Client: The target is the bacterial RNA-binding protein KhpA.

Target sequence: MTQTVQATLEKLVKALVEHPEEVVITPIEGDGTVVFEVQVNPEDSGKIIGKKGRTINALRTIIRSSANTGTKKVIMELVG

Starting nanobody, numbered sequentially along the chain: EVQLVESGGGLVQPGRSLTLSCAASGFTFSDYFMGWYRQAPGKQRELVAAIFELILYYADSVKGRFTISRDNAKNSIYLQMNSLRPEDTALYYCARISDDGGYEADVWGQGTQVTVSS

Co-folded model of the target and the binder:
Amino acid sequence: MTQTVQATLEKLVKALVEHPEEVVITPIEGDGTVVFEVQVNPEDSGKIIGKKGRTINALRTIIRSSANTGTKKVIMELVG
Amino acid sequence: EVQLVESGGGLVQPGRSLTLSCAASGFTFSDYFMGWYRQAPGKQRELVAAIFELILYYADSVKGRFTISRDNAKNSIYLQMNSLRPEDTALYYCARISDDGGYEADVWGQGTQVTVSS
Repeated sequence: MTQTVQATLEKLVKALVEHPEEVVITPIEGDGTVVFEVQVNPEDSGKIIGKKGRTINALRTIIRSSANTGTKKVIMELVG
Repeated sequence: EVQLVESGGGLVQPGRSLTLSCAASGFTFSDYFMGWYRQAPGKQRELVAAIFELILYYADSVKGRFTISRDNAKNSIYLQMNSLRPEDTALYYCARISDDGGYEADVWGQGTQVTVSS
């Protein structure tokens, strides 16, 4: 589950940014929560924050689906 | 009328904590990224943290020290600021982040001053 979610998030984030080769996603597992720390080129963080459309909606769906299945709550954290 | 009202700023010593609050009105609050920006004297306004559902952003300079949170029932966001440093001194703004891409704000509060000094 964590690896499948990570791979899908990576694909979606890479689709949103201009420097997909600099995308790094690190899972941090805790009690009841997994946080995906997402590092991108500093110029790309704005490509995700406030973004609407199909790719950001796909990100929301993956994050919500993990929470809704009764597994750990999934949080995506961007660092810039 | 869309309004954002910040509170919680003040003068604190280094190493202390503050919690900022922002109450929003006049729009469908849950539909938007909301953020905290800050502007230090002589500097450009910068995005410090943003939140939409379970998607979070933190500037690298505050990661691990600041926590953004959101209460849709109260139409509010909060910024918990721990381990405050003099370089965190700034006017802090609540903002609604534009829904047309990027992290540009389209509505601003008036700001609340945070001063970290001995």

Consultant: Every structure and outcome here is a computed prediction, not a measurement.

Client: What does G101L do to the binder?

Consultant: The modelled interface deteriorates sharply. Gly101, in CDR3, only grazes the target's Gly46, Ile49, Gly50 and Lys51. With leucine there, the binder has no reliable placement, so there are no new contacts to read. The space beside this target loop may be too tight for a branched side chain.

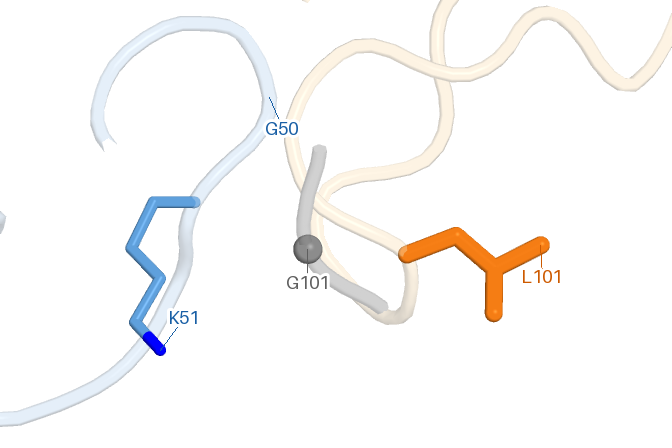
G101L laid onto the earlier pose near target Gly50 and Lys51, with the old residue gray, the new one orange and the target's residues blue. Here and below, any dashes link polar atoms that lie close in one sampled model; only those that persist from model to model count as bonds in the text.

Client: And Y57Q, in CDR2?

Consultant: It is predicted to impair binding severely. Tyr57 rests against target Ile49, Leu78 and Gly80, whereas the glutamine mutant finds no convincing position. A flexible polar amide is probably a poor substitute for a ring on this largely hydrophobic patch.

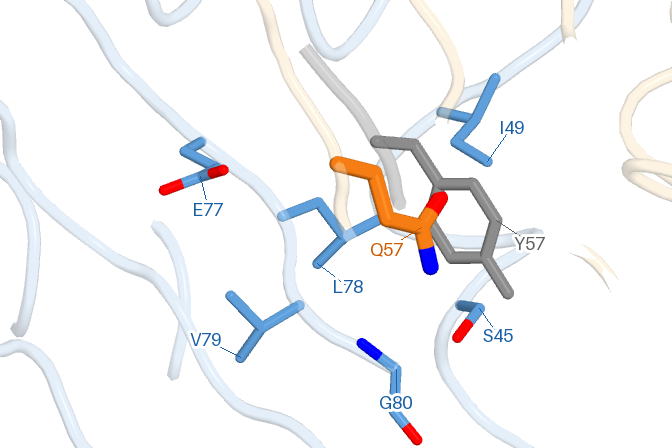
Y57Q with target Ser45, Ile49 and the stretch from Glu77 to Gly80.

Client: What about I55M, L56F and G102L together?

Consultant: Predicted binding is far worse. In CDR2, Ile55 touches target Ile63, while Leu56 lies against Ile75 and Glu77 and pairs its backbone with Met76 and Leu78. In CDR3, Gly102 makes a backbone hydrogen bond to target Gly46. The mutant cannot be placed with confidence. Added bulk may be the trouble, but no single change can be blamed.

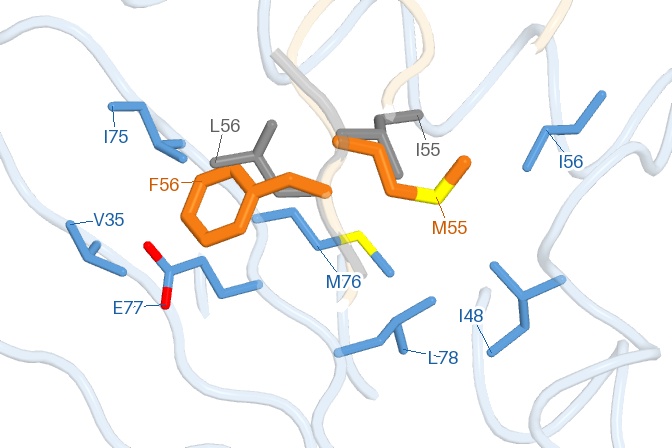
I55M and L56F laid onto the earlier pose, near target Ile56 and the strand from Ile75 to Leu78.

Client: How does the mutant with L54K, G101Y and G102A fare?

Consultant: The modelled interface deteriorates greatly, leaving no dependable arrangement. Leu54 in CDR2 originally contacts target Ile63, Lys73 and Ile75. A lysine there could be repelled by the target's Lys73 and Arg64, and replacing both glycines could crowd or stiffen CDR3. These effects cannot be separated.

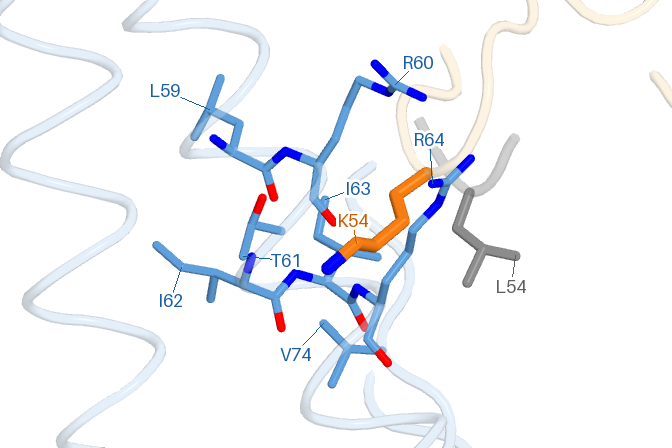
L54K laid onto the earlier pose, near target Arg60, Ile63 and Arg64.

Client: What happens with L54E?

Consultant: The modelled interface improves. Glu54 keeps the contact with target Ile63 and the backbone hydrogen bond to Met76, and trades the contacts with Lys73 and Ile75 for a salt bridge to Arg64. Glutamate seems to suit the spot because its carbon stem can cover the isoleucine while its acidic tip meets the arginine. L54E enters the working design.

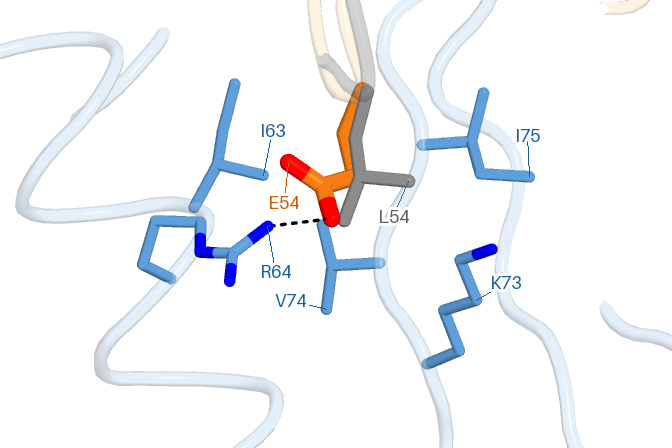
L54E with target Ile63, Arg64, Lys73 and Ile75.

Client: And F52E, nearby in CDR2?

Consultant: Predicted binding is about the same. Phe52 leans on target Arg60, and Glu52 keeps that contact while adding a salt bridge. However, binder Glu53 loses its own bridge to Arg60, and binder Leu56 and Tyr57 lose touch with target Ile75 and Gly80, respectively. The new acid may simply take over its neighbor's partner. Phe52 stays.

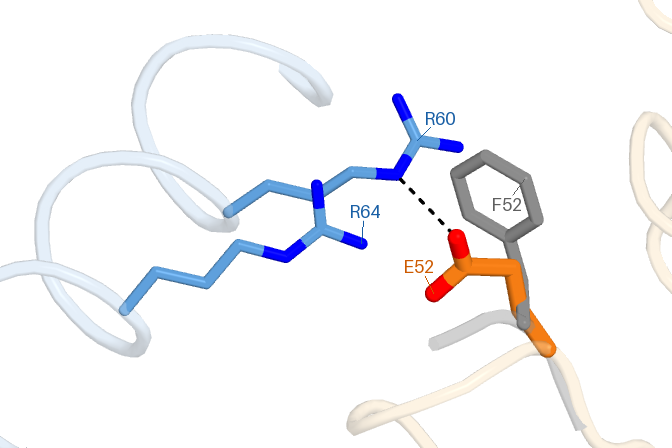
F52E with target Arg60 and Arg64.

Client: What do E53Y, D99Q and Y103W do as a group?

Consultant: They are predicted to impair binding heavily. In the working design, Glu53 forms a salt bridge with target Arg60, and Asp99 in CDR3 forms one with target Lys52. Binder Tyr103 hydrogen-bonds to target Ser45 and covers Gly46 and Ile49. The mutant has no trustworthy placement. Removing two acids that face basic residues is a plausible cause, though the larger tryptophan may contribute.

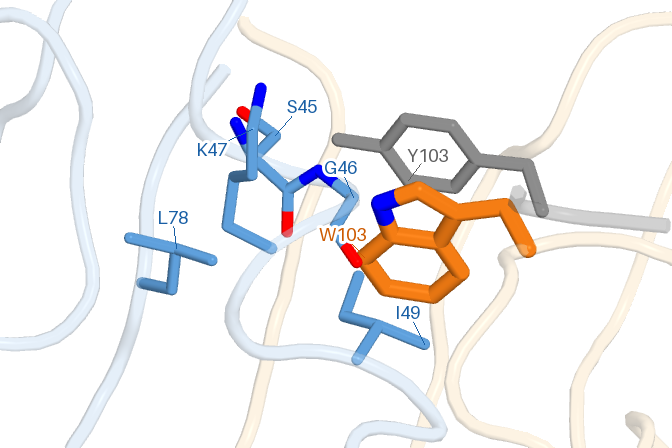
Y103W laid onto the earlier pose, near target Ser45, Gly46 and Ile49.

Client: How about Y58L?

Consultant: The modelled interface deteriorates. Like tyrosine, leucine at this CDR2 position touches target Glu77 and makes backbone hydrogen bonds with Leu78 and Gly80. Contacts even appear elsewhere, including a backbone bond from binder Asp60 to target Gly80, so the contacts do not explain the decline.

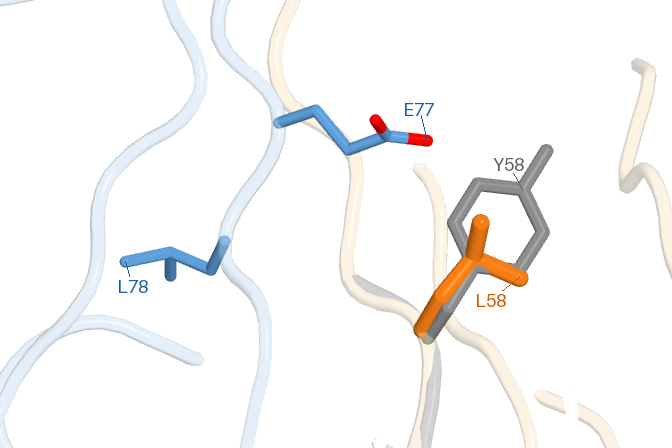
Y58L with target Glu77 and Leu78.

Client: What comes of Y103S, in CDR3?

Consultant: It is predicted to improve binding. Serine touches only target Gly46, giving up tyrosine's contacts with Ser45 and Ile49, and the binder also loses side contacts at target Ile75 and Gly80. In exchange, binder Phe33 and Phe52 reach target Ile56, and binder Glu53 settles against Arg60. The smaller residue may let the binder sit better on that helix. Ser103 joins Glu54 in the working design.

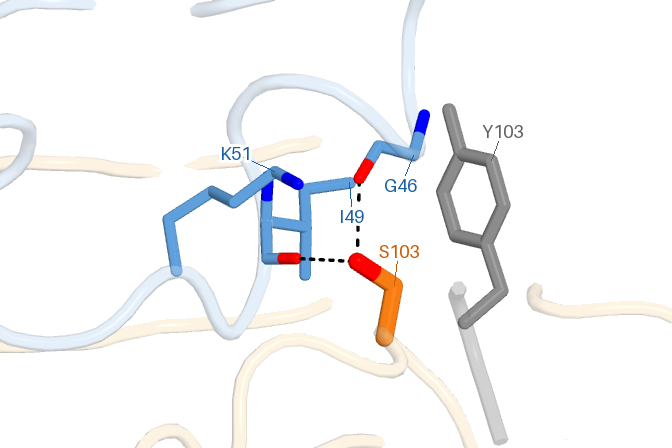
Y103S, with the old binder laid onto the new pose, near target Gly46, Ile49 and Lys51.

Client: And S103M at the same position?

Consultant: The modelled interface deteriorates markedly. Methionine reaches beyond target Gly46 to Ser45 and Ile49, but binder Phe33 comes away from target Gly50, and binder Ile55 from target Ile63. In this version of CDR3, fitting the longer side chain appears to cost packing elsewhere.

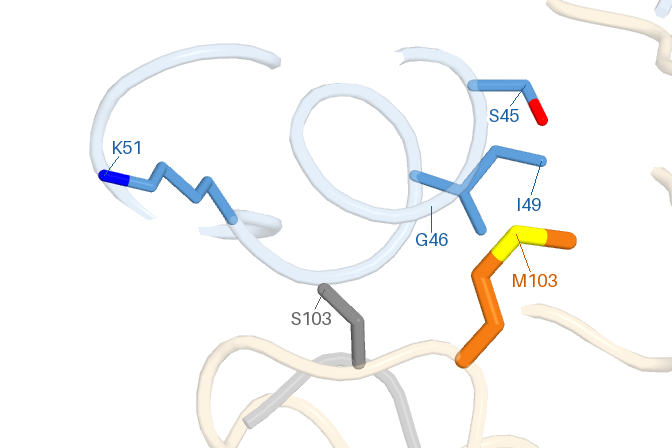
S103M with target Ser45, Gly46, Ile49 and Lys51.

Client: What about combining L56Q, Y58F and D99G?

Consultant: Predicted binding falls steeply, and the binder adopts a different pose. Leu56 and Tyr58 had paired their backbones with the target strand at Met76, Leu78 and Gly80. Now Gln56 merely brushes target Leu12, and Phe58 has no lasting partner. Gly99 makes a backbone hydrogen bond to target Asn57, replacing aspartate's contact with Lys52. The lost strand pairing probably matters, but which change disrupts it is unclear.

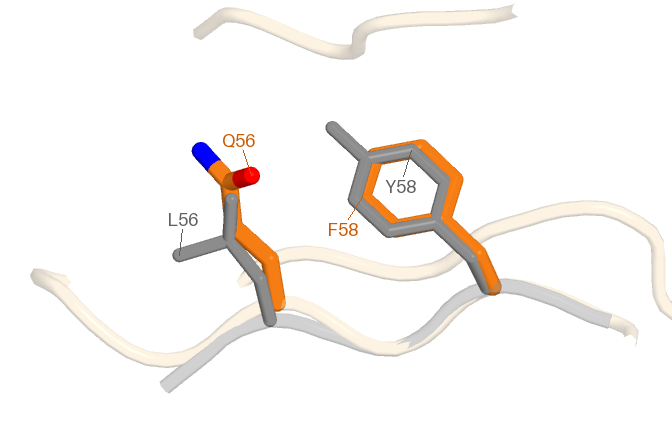
L56Q and Y58F, with the old binder laid onto the new pose.

Client: How do F29V, I97V and S103G turn out?

Consultant: Together they are predicted to impair binding. Position 29, in CDR1, has no stable target contact either way. In CDR3, Val97 keeps isoleucine's contact with target Ile49, while Gly103 only skims Gly46. Binder Leu56 regains target Ile75, but binder Phe33 loses Gly50. Trimming these side chains may loosen the binding loops, although none is tested alone.

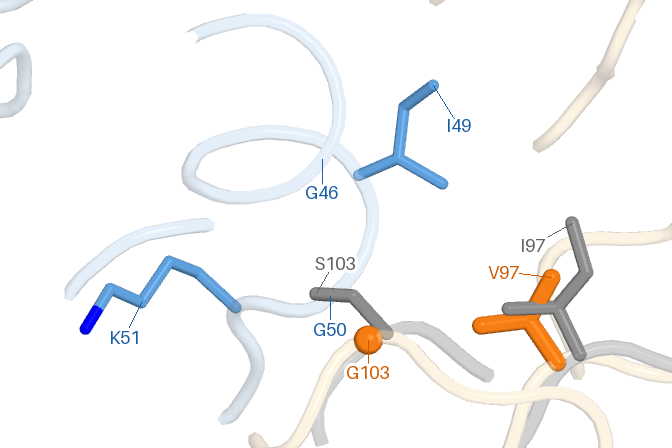
S103G and I97V with target Gly46, Ile49, Gly50 and Lys51.

Client: And I55Q with S98R and D99I?

Consultant: The modelled interface deteriorates badly, with no credible docking left. Binder Ile55 had been nestled against target Leu59 and Ile63, with Ser98 just reaching target Gly50 and Asp99 against target Lys52. The mutant puts a polar group on a hydrophobic patch and makes CDR3 more positive beside the target's lysines. Either could be harmful.

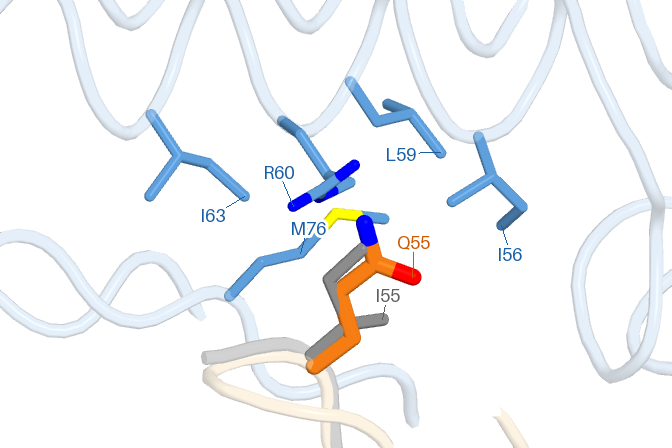
I55Q laid onto the earlier pose, near target Ile56, Leu59, Ile63 and Met76.

Client: What does Y57A do?

Consultant: It is expected to impair binding. Alanine still touches target Ile49 and Leu78 but does not reach Ser45 as the ring did. Binder Phe33 also loses target Gly50, and binder Asp99 loses target Lys52. The setback is milder than with glutamine, albeit in a different working design, which suggests that a small nonpolar residue does part of the ring's job.

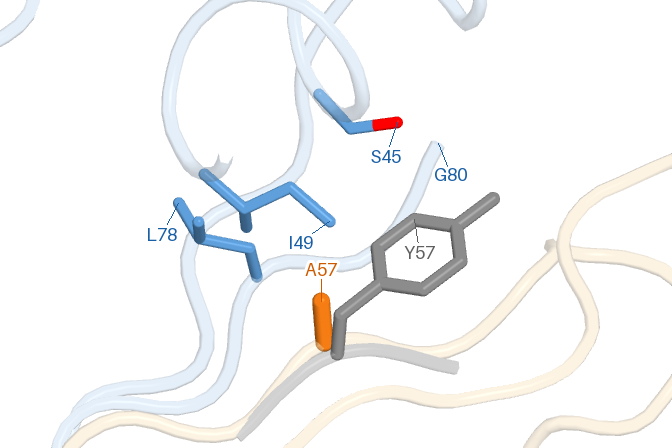
Y57A with target Ser45, Ile49, Leu78 and Gly80.

Client: What about G102K, S103M and E104N, all in CDR3?

Consultant: The modelled interface improves greatly. Met103 covers target Ser45, Gly46 and Ile49, where serine met only Gly46. Positions 102 and 104 make no persistent target contact before or after. In CDR2, Ile55 gains target Ile56, Leu56 regains target Ile75, and Tyr57 trades target Ser45 for Gly80.

S103M alone is strongly unfavorable, so its neighbors matter. They may reshape the loop so that methionine fits without disturbing other contacts, but their separate roles are unknown. All three changes enter the working design.

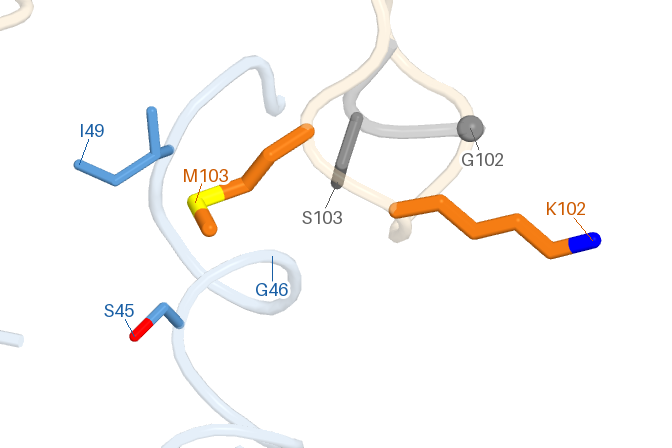
S103M and G102K, with the old binder laid onto the new pose, near target Ser45, Gly46 and Ile49.

Client: How does Y57W compare?

Consultant: Predicted binding is essentially unchanged. Tryptophan covers target Ile49, Leu78 and Gly80 just as tyrosine does, and binder Ile55 picks up target Met76. The patch seems to accept either aromatic ring without rewarding the larger one. Tyr57 remains.

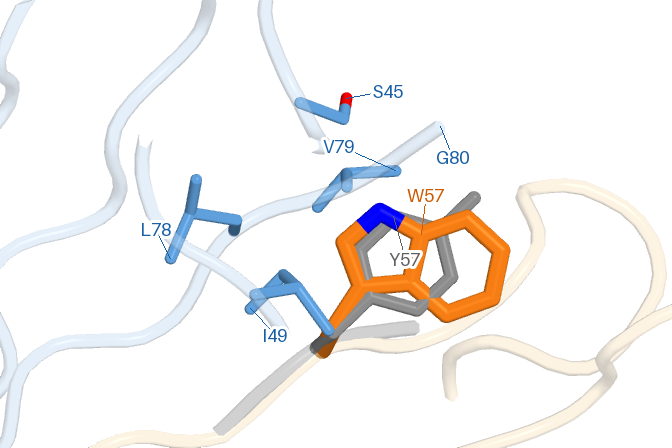
Y57W with target Ile49, Leu78 and Gly80.

Client: And L56I?

Consultant: The modelled interface holds about level. Isoleucine loses leucine's contact with target Ile75 but retains the one with Glu77, along with the backbone bonds to Met76 and Leu78. That pairing probably counts for more than the side chain's exact branching. The working design keeps Leu56.

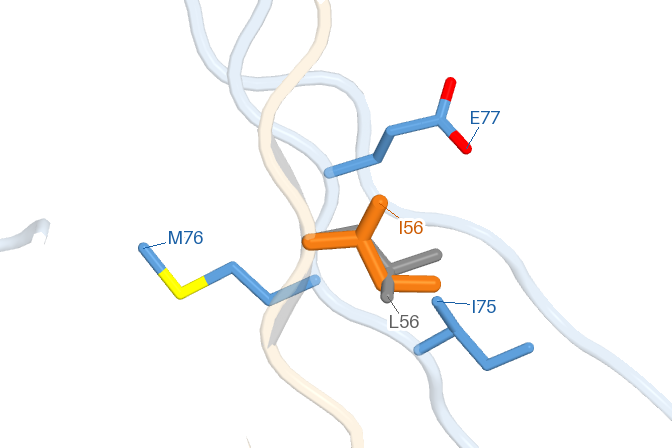
L56I with target Ile75, Met76 and Glu77.

Client: What happens with I55T?

Consultant: It is predicted to impair binding drastically. Binder Ile55 sits against Ile56, Leu59 and Ile63 on the target helix, and threonine retains only Ile56. Binder Phe33 and Phe52 both lose that same target residue, and Phe33 loses Gly50 too. New contacts from binder Glu54 to Arg60 and from Asp99 to Lys52 do not compensate. Threonine is probably too short and polar for this hydrophobic surface.

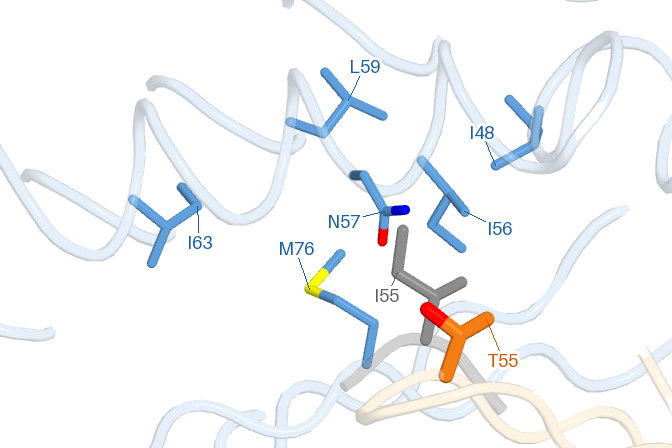
I55T with target Ile48, Ile56, Leu59, Ile63 and Met76.

Client: How about E53D, Y58R and M103L together?

Consultant: Predicted binding stays about where it was. Asp53 preserves the salt bridges to target Arg60 and Arg64, though not glutamate's packing against Arg60. Arg58 keeps tyrosine's strand contacts and adds a salt bridge to target Glu77. Leu103 covers the same residues as methionine. Each looks like a workable substitute, but gains and losses could be cancelling. None is carried forward.

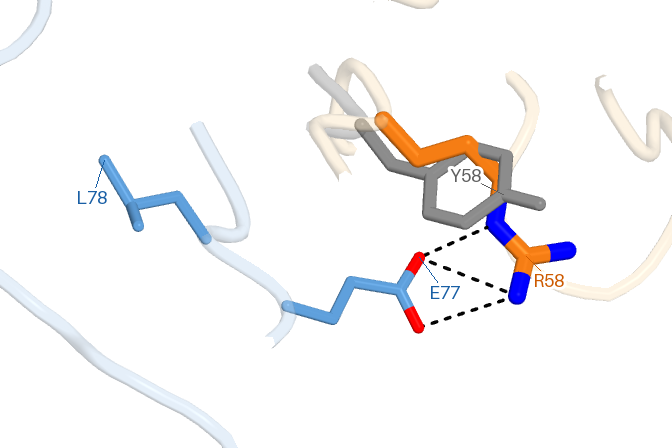
Y58R with target Glu77 and Leu78.

Client: Which design ranks best overall?

Consultant: The one carrying L54E, G102K, Y103M and E104N relative to the start. Its interface is modelled with confidence, and its predicted binding is far better than the starting nanobody's.

Its sequence: EVQLVESGGGLVQPGRSLTLSCAASGFTFSDYFMGWYRQAPGKQRELVAAIFEEILYYADSVKGRFTISRDNAKNSIYLQMNSLRPEDTALYYCARISDDGKMNADVWGQGTQVTVSS

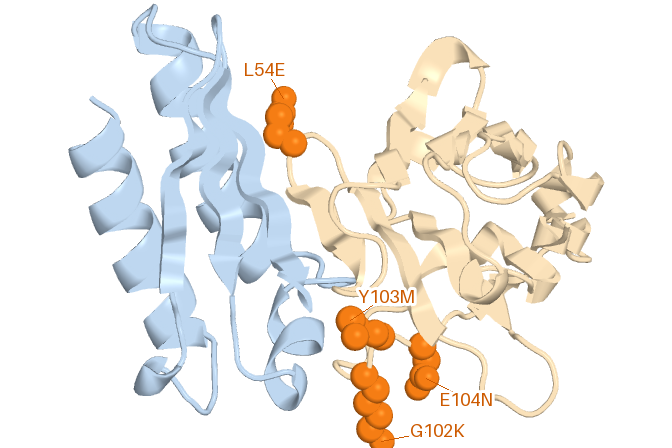
The whole final complex, with the target pale blue, the binder pale orange and the side chains that differ from the start as orange spheres.

Client: So what does this target want from a binder?

Consultant: The predictions favor a CDR2 that pairs with the target's strand while packing against its helix. Binder positions 54, 56 and 58 make backbone hydrogen bonds to target Met76, Leu78 and Gly80, and framework Asp60 extends that pairing. Leucine or isoleucine serves at 56, and tyrosine does better than leucine at 58.

For hydrophobic packing, they favor isoleucine at 55 against target Ile56, Leu59 and Ile63, with binder Phe33 and Phe52 alongside. Position 57 does best with an aromatic ring over target Ile49 and Leu78.

Around that core, they favor complementary charges. Acids at binder 53 and 54 meet target Arg60 and Arg64, binder Asp99 lies by target Lys51 and Lys52, and framework Lys63 meets target Glu37 and Glu77. A further acid at binder 52 brings no clear gain.

In CDR3, the preference depends on context. Serine does best at 103 between Gly102 and Glu104, but methionine between Lys102 and Asn104 gives much stronger predicted binding.

The changes to avoid are polar replacements such as threonine at 55 or glutamine at 57, removal of the ring at 57, bulk in place of Gly101, and combinations that break the strand pairing or strip away the acids facing the target's basic residues.